User: The target is an Fe-S-cluster containing protein from Chloroflexota bacterium.

Target sequence: MANPCGDGTPDGDWQRYLNFRCTGCGNCCRRTHVLVTDEDLRRIERGVGLPVADFVHFVPEADLKLEKRSAWWVRFDSGRGAMALRHRPGGACMFLDEEQRCTIYEHRPVTCREHPFEVELSDTGALNFIALSDIVECPHDWDGNISRRDVIKTSRWNEKQSDVFLDDVGRWNRRRKGRKTRPGFLRYLGFDV

Starting minibinder: MLTEKEAIVEDRSGNRYRVKYLVDDENRIKAIFVQRISASDGSPYFIFRSEYFRYIRKLIREQ

In silico complex, binder last:
Amino acid sequence: MANPCGDGTPDGDWQRYLNFRCTGCGNCCRRTHVLVTDEDLRRIERGVGLPVADFVHFVPEADLKLEKRSAWWVRFDSGRGAMALRHRPGGACMFLDEEQRCTIYEHRPVTCREHPFEVELSDTGALNFIALSDIVECPHDWDGNISRRDVIKTSRWNEKQSDVFLDDVGRWNRRRKGRKTRPGFLRYLGFDV
Amino acid sequence: MLTEKEAIVEDRSGNRYRVKYLVDDENRIKAIFVQRISASDGSPYFIFRSEYFRYIRKLIREQ
Repeated sequence: MANPCGDGTPDGDWQRYLNFRCTGCGNCCRRTHVLVTDEDLRRIERGVGLPVADFVHFVPEADLKLEKRSAWWVRFDSGRGAMALRHRPGGACMFLDEEQRCTIYEHRPVTCREHPFEVELSDTGALNFIALSDIVECPHDWDGNISRRDVIKTSRWNEKQSDVFLDDVGRWNRRRKGRKTRPGFLRYLGFDV
Repeated sequence: MLTEKEAIVEDRSGNRYRVKYLVDDENRIKAIFVQRISASDGSPYFIFRSEYFRYIRKLIREQ
């Protein structure tokens, strides 16, 4: 397939979106807050040997454009925040090195593995819808060969771990007793902080 | 058979996006490629956007 999306006559098949190729510019690590689940934190903690407090923080509502009713808001006595990987003082994810490589690549949060894709699956597990995002303005080409199976697998993984995590956030948010602090939430998720 | 269409849509914050999308014979959206035309305020924009594509599909349908 020589024609990139939007260049000419497509074959009418969404499979051409799987020809997307990221050029490794690092913008997704510089221009996002990477929202994470407890499963992401456990994987990173075990994989790199850092305590969770070293690489996680909570982005306050003022600094993050999520929908007001998003399930990702964690409630604290001090206000709402979203659980995310820490940034360095320059604003990039703390795990992005000077050569624009992720230093925790094999332990990445699932959202980093899924980016730039989001999919919906049919009842039989086939791709029913695919979205591709370039809102972080990454240079890219259309000569890639991304595995459909891998996109589907990552999407199922992300959905499963997000659903479990967001249920836990919901239960935390509805608690009426006790103080709601950031370390308290991490202990609630089972981390030793 | 999928037909390619294009639109420019705007979110509640005034960010504008070029959206290229494919529709089937029943006009159901099967694929979307989203590019941000501008953040007119120049602000760095950190987003987690899994919920965003549902909203983008709504904007496309409402135009």

All structures and outcomes here are computed predictions, not measurements.

What happens with A31E, F33T, Y45N and F46R in the binder?

Reply: Binder Ala31 and Phe33 rest against target Tyr17, and Phe33 also meets target Leu132, Asp134 and Trp142. Binder Tyr45 and Phe46 only graze the target loop around Arg31. This design ranks far lower than the start, with no reliable binding pose. Losing the Phe33 ring may strip away important packing, but the four replacements cannot be separated.

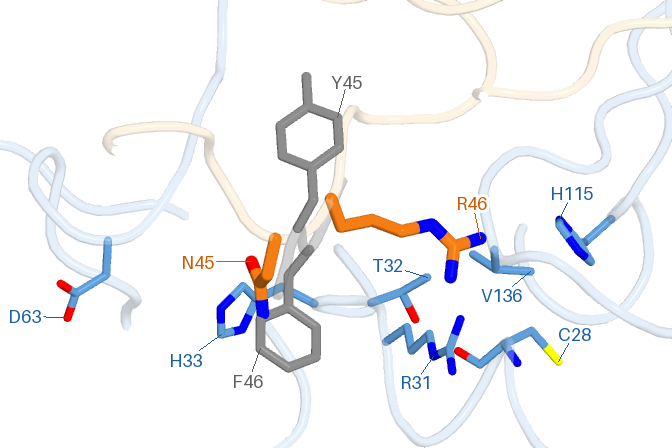
F46R and Y45N are overlaid on the earlier pose, old side chains gray and new ones orange, with target residues including Arg31, Thr32 and His33 in blue. The close-ups each come from a single predicted structure, whose polar contacts are dashed; the description keeps to bonds found in a majority of the models.

User: What about Y17L, K20S, K30Y and F46Y?

Reply: Binder Tyr17 touches target Ile135, and binder Lys30 hydrogen-bonds to target Asn128 and Ile130. The binder's Lys20 and Phe46 make only marginal contact. Predicted binding is far weaker than for the start, and the binder's placement is uncertain. Disturbed strand contacts at positions 17 and 30 are one possible cause.

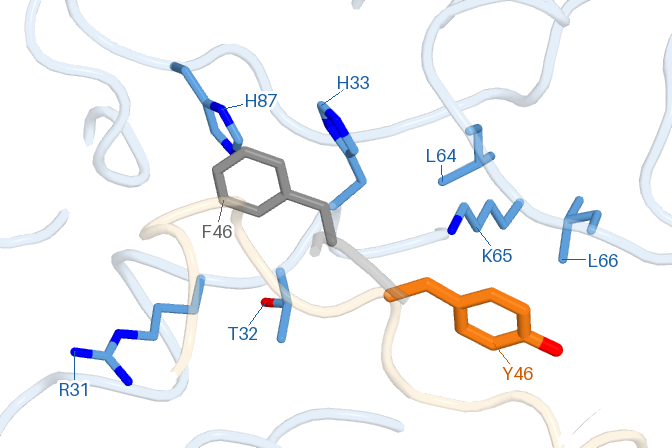
F46Y is overlaid on the earlier pose near target Arg31, His33, Lys65 and Leu66.

User: And R57V alone?

Reply: Arg57, on the binder's helix, forms a salt bridge with target Glu120 and lies against target Phe129. The replacement is predicted to be tolerated, ranking about level, so the start remains the reference. Valine keeps the Phe129 contact without the salt bridge. The charge pair may be dispensable, although contacts gained elsewhere, such as binder Leu22 with target Asp13, could compensate.

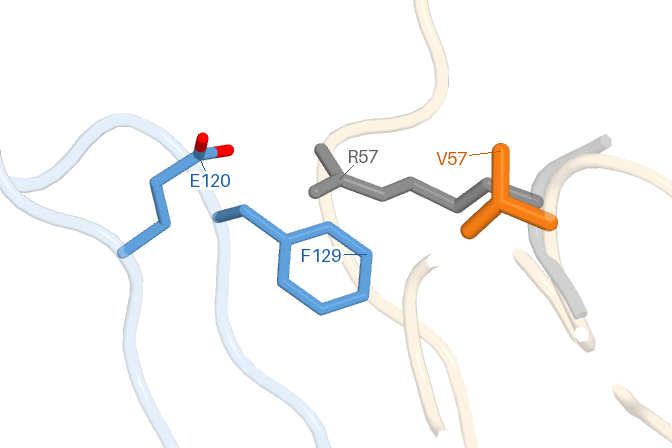
R57V is shown with target Glu120 and Phe129.

User: How do K20Q, I29M, Q35D and F46W fare?

Reply: Binder Lys20, Ile29 and Gln35 just brush target Tyr17, Phe129 and Asp134, respectively, and binder Phe46 skims the target's Arg31 loop. The set is predicted to be severely damaging, leaving no dependable pose. Such light contacts explain little, though the new Asp35 might repel target Asp134.

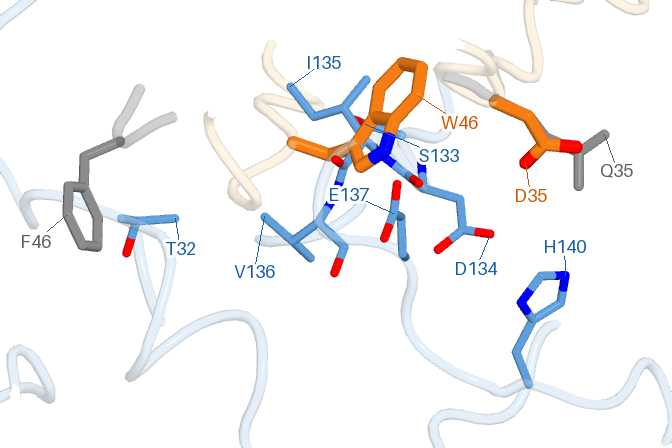
F46W and Q35D are overlaid on the earlier pose near target Thr32, Asp134 and Ile135.

User: What do L2V, K20Q, Y21R and E51G do?

Reply: Binder Leu2 touches target Asp13 and Trp14, and binder Glu51 hydrogen-bonds to target Ser70. The binder's Lys20 is peripheral, and its Tyr21 has no lasting contact. The design ranks lower than the reference and cannot be placed with confidence. Glycine removes the hydrogen-bonding side chain and may loosen the helix, but its share of the loss is unknown.

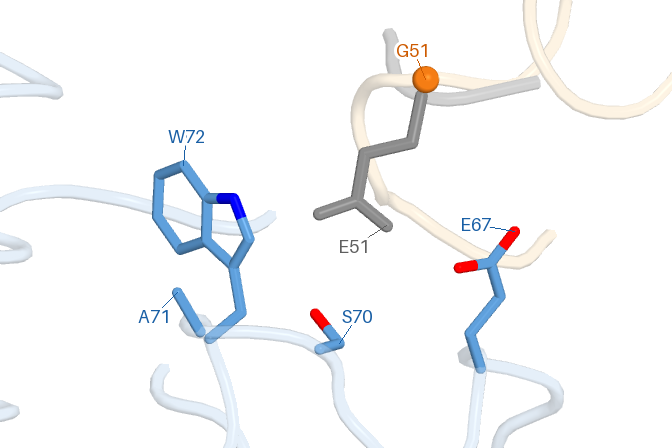
E51G is overlaid on the earlier pose beside target Ser70 and Trp72.

User: What about I32R?

Reply: Binder Ile32 sits against target Phe129, while its backbone pairs with target Ile130 and Leu132, strand to strand. Predicted binding is far weaker with arginine, and no reliable pose emerges. A charged side chain probably fits poorly where a nonpolar, strand-favoring one covers the aromatic ring.

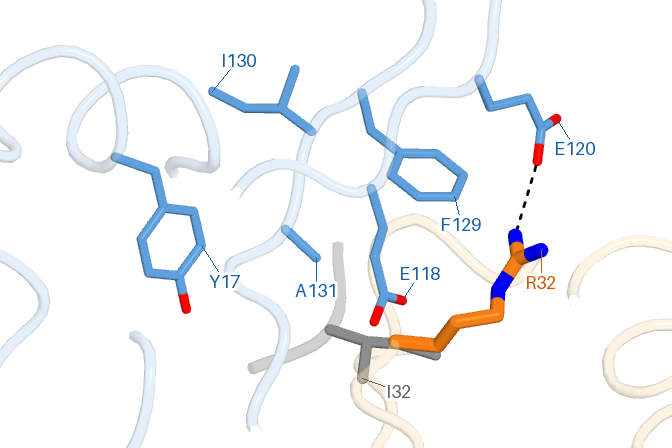
I32R is shown with target Tyr17, Phe129 and Ile130.

User: And E4I, R36Y, Y45K and F53M together?

Reply: Binder Glu4 forms a salt bridge with target Arg16, binder Arg36 touches target Ile135, and binder Tyr45 grazes target Arg31. On the binder's helix, Phe53 covers target Glu118, Ala131 and Ser133. The design ranks far lower, without a settled pose. Losing a charge pair while reshaping two packing contacts may be too much at once.

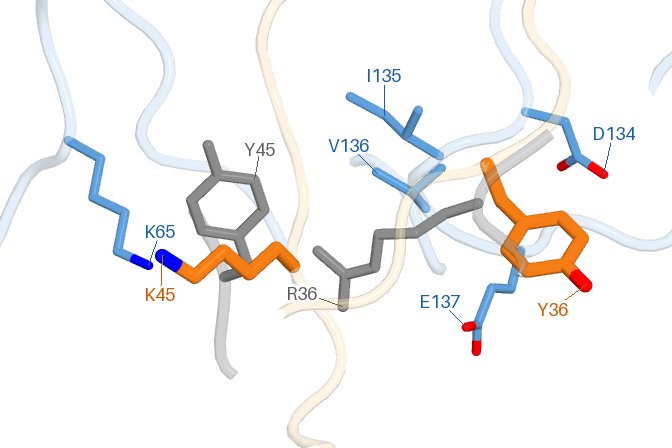
Y45K and R36Y are overlaid on the earlier pose near target Lys65, Ile135 and Glu137.

User: What does R49G do?

Reply: Arg49, in the binder's helix, hardly reaches target Glu118. The replacement is predicted to be advantageous, and this design becomes the reference. Glycine is also only in marginal contact, and binder Leu2 loses its contact with target Trp14, so the contacts do not explain the gain. Removing a long side chain might let the neighboring binder loop settle differently.

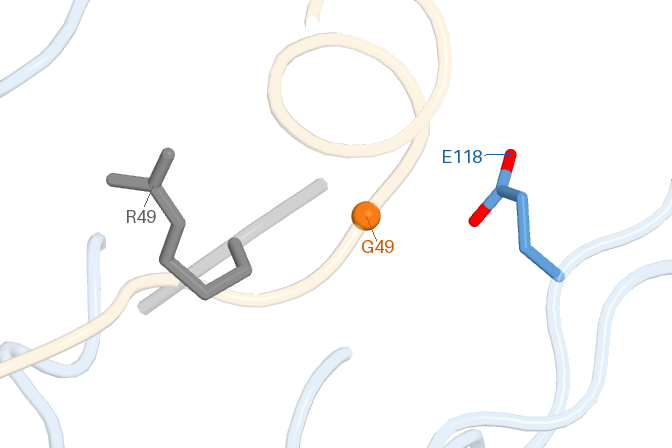
R49G is shown near target Glu118, with the old binder overlaid on the new pose.

User: From there, what about K20E, F33E, R36L and K58R?

Reply: Binder Phe33 lies against target Tyr17, Leu132, Asp134 and Trp142. Binder Arg36 touches target Ile135, near the like charge of target Arg31, while binder Lys20 and Lys58 make little or no contact. The combination is predicted to be severely damaging and gives no trustworthy pose. A plausible cause is Glu33, which puts negative charge into a largely nonpolar patch beside an aspartate.

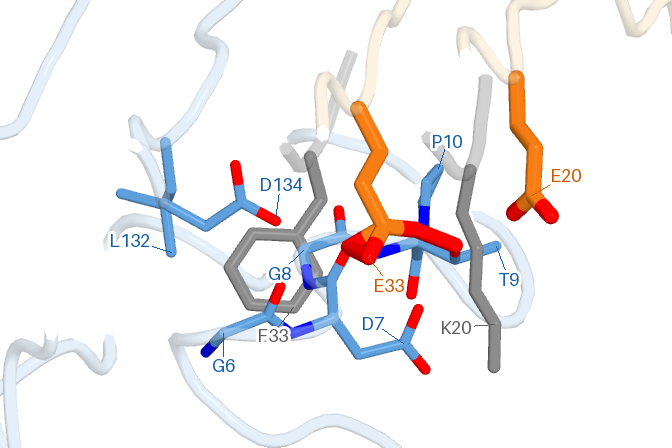
F33E and K20E are shown with target Thr9, Pro10, Leu132 and Asp134.

User: How about K20L, R36S, E51P and Y52R?

Reply: Binder Arg36 and Tyr52 both lean on target Ile135, binder Glu51 now touches target Leu66, and binder Lys20 remains peripheral. This design ranks far below the reference, with its placement unresolved. Proline may distort the helix, and the replacements at 36 and 52 may uncover Ile135.

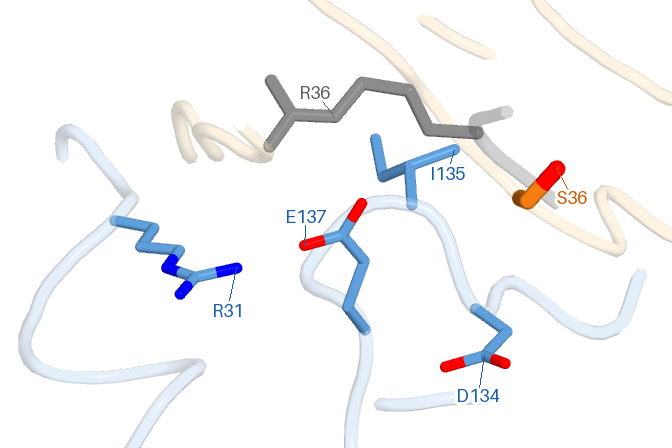
R36S is overlaid on the earlier pose near target Arg31, Ile135 and Glu137.

User: What happens with E4D, Q35Y, F46E and G49S?

Reply: In this reference, binder Phe46 makes backbone hydrogen bonds with target Arg31 and His33 and touches target Ile135. Binder Gln35 and Gly49 brush the target, and binder Glu4 has no steady partner. Predicted binding is weaker. Glu46 touches target Lys65 instead of making those backbone bonds, Asp4 approaches the like charge of target Asp11, and Tyr35 meets target Asp134. The altered loop pairing and the repulsion may both contribute.

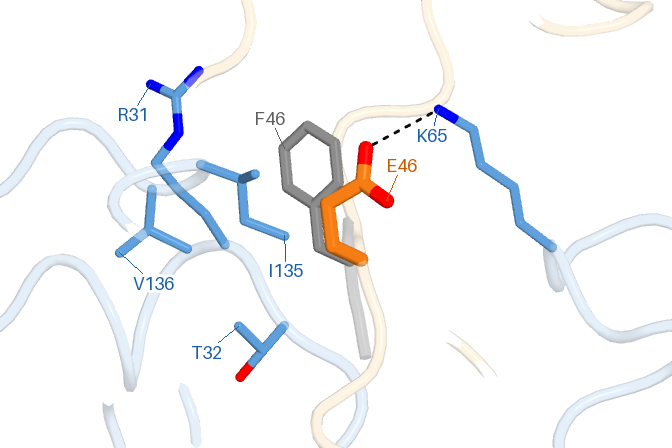
F46E is shown with target Arg31, Lys65 and Ile135.

User: And Y45E alone?

Reply: Binder Tyr45 now lies along target Arg30 through His33 and His87, and hydrogen-bonds to the backbone of target Gly91. Predicted binding is essentially unchanged, so the reference keeps tyrosine. Glu45 pairs its backbone with target Arg31 and His33 and touches target Ile135, as binder Phe46 does in the reference. The loop seems able to slide by one residue, which may absorb the replacement.

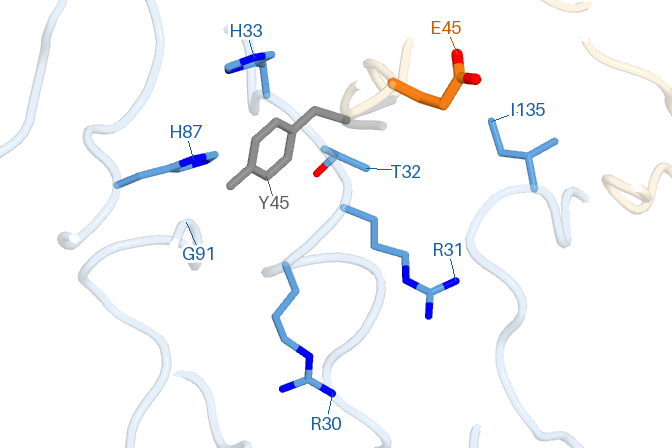
Y45E is shown with target Arg31, His33, His87 and Ile135.

User: What about P44R?

Reply: Pro44, in the same binder loop, only skims target Arg31. The design ranks higher and becomes the reference, carrying P44R along with R49G. Arg44 also makes only glancing contact, and binder Tyr45 loses its packing against target Arg30, so no new contact accounts for the gain. Releasing proline's backbone constraint may help the loop.

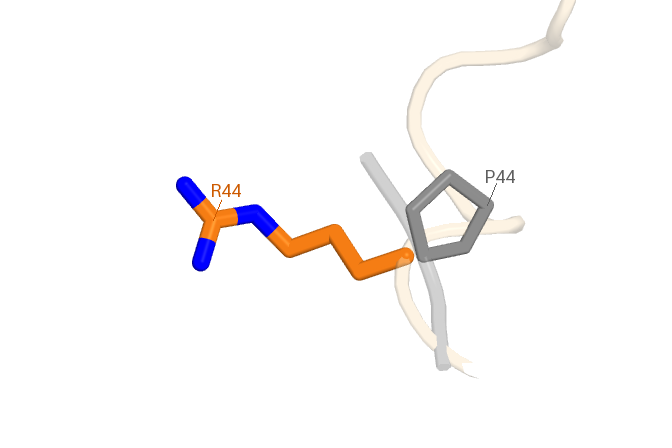
P44R is shown with no target residue close enough to be drawn.

User: How does I32Q fare?

Reply: Binder Ile32 still covers target Phe129 and pairs with the target strand. Glutamine is predicted to be severely damaging, with no credible pose. Since both neutral glutamine and charged arginine fare so poorly, the likely need is a nonpolar side chain suited to a strand, and avoiding charge is not enough.

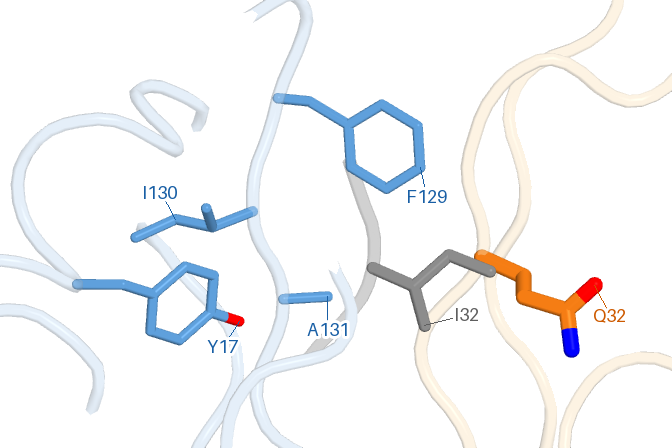
I32Q is shown with target Tyr17, Phe129, Ile130 and Ala131.

User: What do K30R, I47L, F48I and Y52F do?

Reply: Binder Lys30 hydrogen-bonds to the backbone of target Asn128 and Ile130. Binder Ile47 touches target Leu35 and Leu66, binder Phe48 meets target Cys28, Thr32, His115 and Val136, and binder Tyr52 rests on target Ile135. Predicted binding is stronger, and all four replacements enter the reference.

Binder Arg30 adds a hydrogen bond to the backbone of target Leu127. Leu47 nestles among target Thr32, Val34, Thr111, Cys112 and His115 and pairs its backbone with target His33. Ile48 meets target Leu35 and Trp72, while Phe52 keeps the Ile135 contact. Binder Arg44 also engages target Arg30 and Arg31. The loop appears to shift into a better fit, but no single replacement can take the credit.

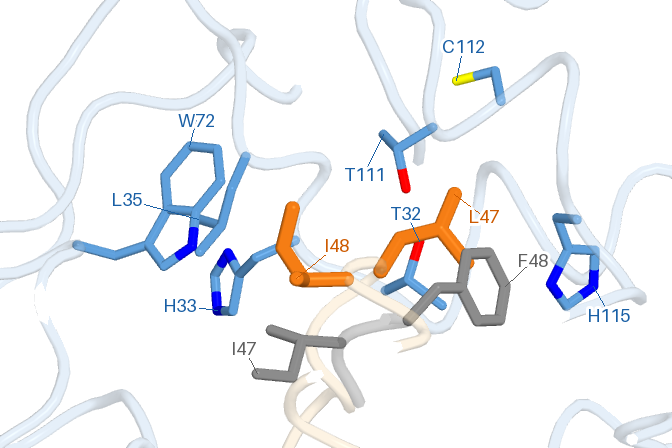
I47L and F48I are shown with target Thr32, Leu35, Trp72 and His115.

User: And L2A, K20R, D41R and F46M?

Reply: Binder Leu2 touches target Pro10, and binder Lys20 grazes target Tyr17. Binder Asp41 forms a salt bridge with target Lys65, while binder Phe46 spans target Leu64 through Leu66. The design ranks lower than the reference. Ala2 and Arg41 have no steady contacts, Arg20 stays marginal, and Met46 misses Leu64. Reversing the charge facing Lys65 is a plausible cost, alongside the reduced packing.

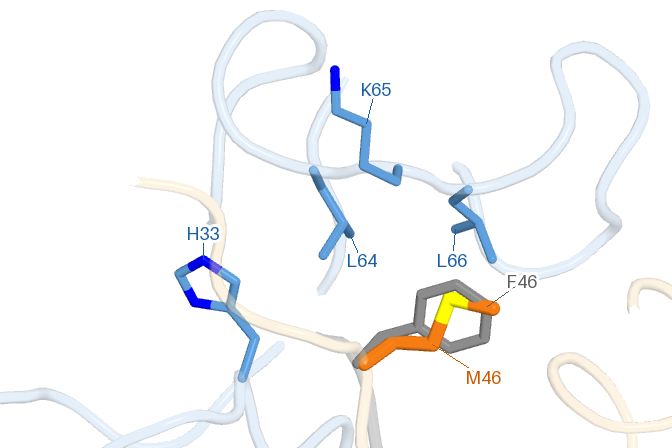
F46M is shown with target His33, Leu64, Lys65 and Leu66.

User: What about L2M?

Reply: Leu2, near the binder's amino terminus, rests on target Pro10. Methionine is predicted to be tolerated, ranking about the same, and the reference stands. Met2 finds no lasting partner, which suggests that this contact matters little.

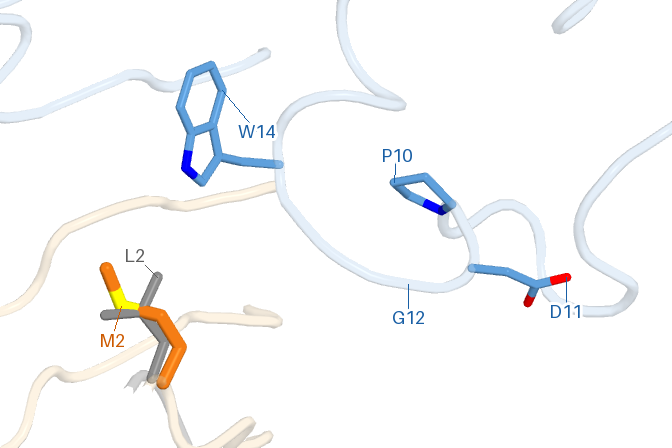
L2M is shown with target Pro10, Asp11 and Trp14.

User: Which design is best overall, and what does this target want?

Reply: The best carries K30R, P44R, I47L, F48I, R49G and Y52F. It ranks far higher than the start and has a confidently predicted interface.

Its sequence is: MLTEKEAIVEDRSGNRYRVKYLVDDENRIRAIFVQRISASDGSRYFLIGSEFFRYIRKLIREQ

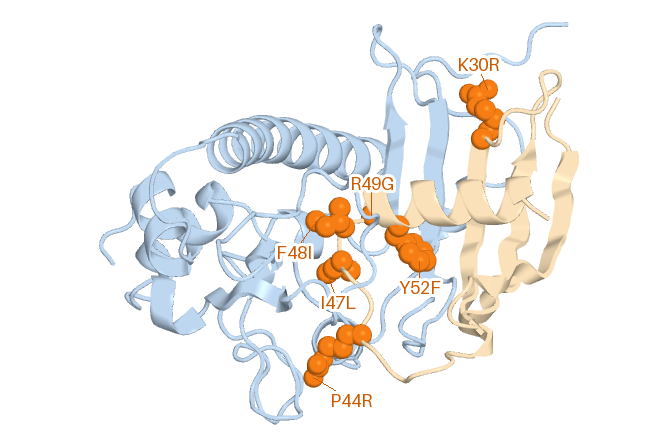
The whole final complex shows the target in pale blue and the binder in pale orange, with side chains that differ from the start as orange spheres.

The predictions favor a binder strand, positions 30 to 34, paired with the backbone of target Ile130, Leu132 and Asp134. The clearest side-chain preference is for nonpolar Ile32 against target Phe129. An aromatic ring at binder position 33 and packing around target Ile135 also appear valuable, though that evidence comes from combined replacements.

In and beside the binder loop, single replacements favor arginine over proline at 44 and glycine over arginine at 49. The best design also sets an aromatic residue at 46 against target Leu64 through Leu66, aliphatic residues at 47 and 48 against target Val34 and Leu35, and an acid at 41 opposite target Lys65. Binder positions 2, 45 and 57 each accept the one replacement tried there alone.

The predictions disfavor polar or charged residues at binder position 32 and, less certainly, at 33, as well as positive charge at 41 and helix-breaking residues at 51.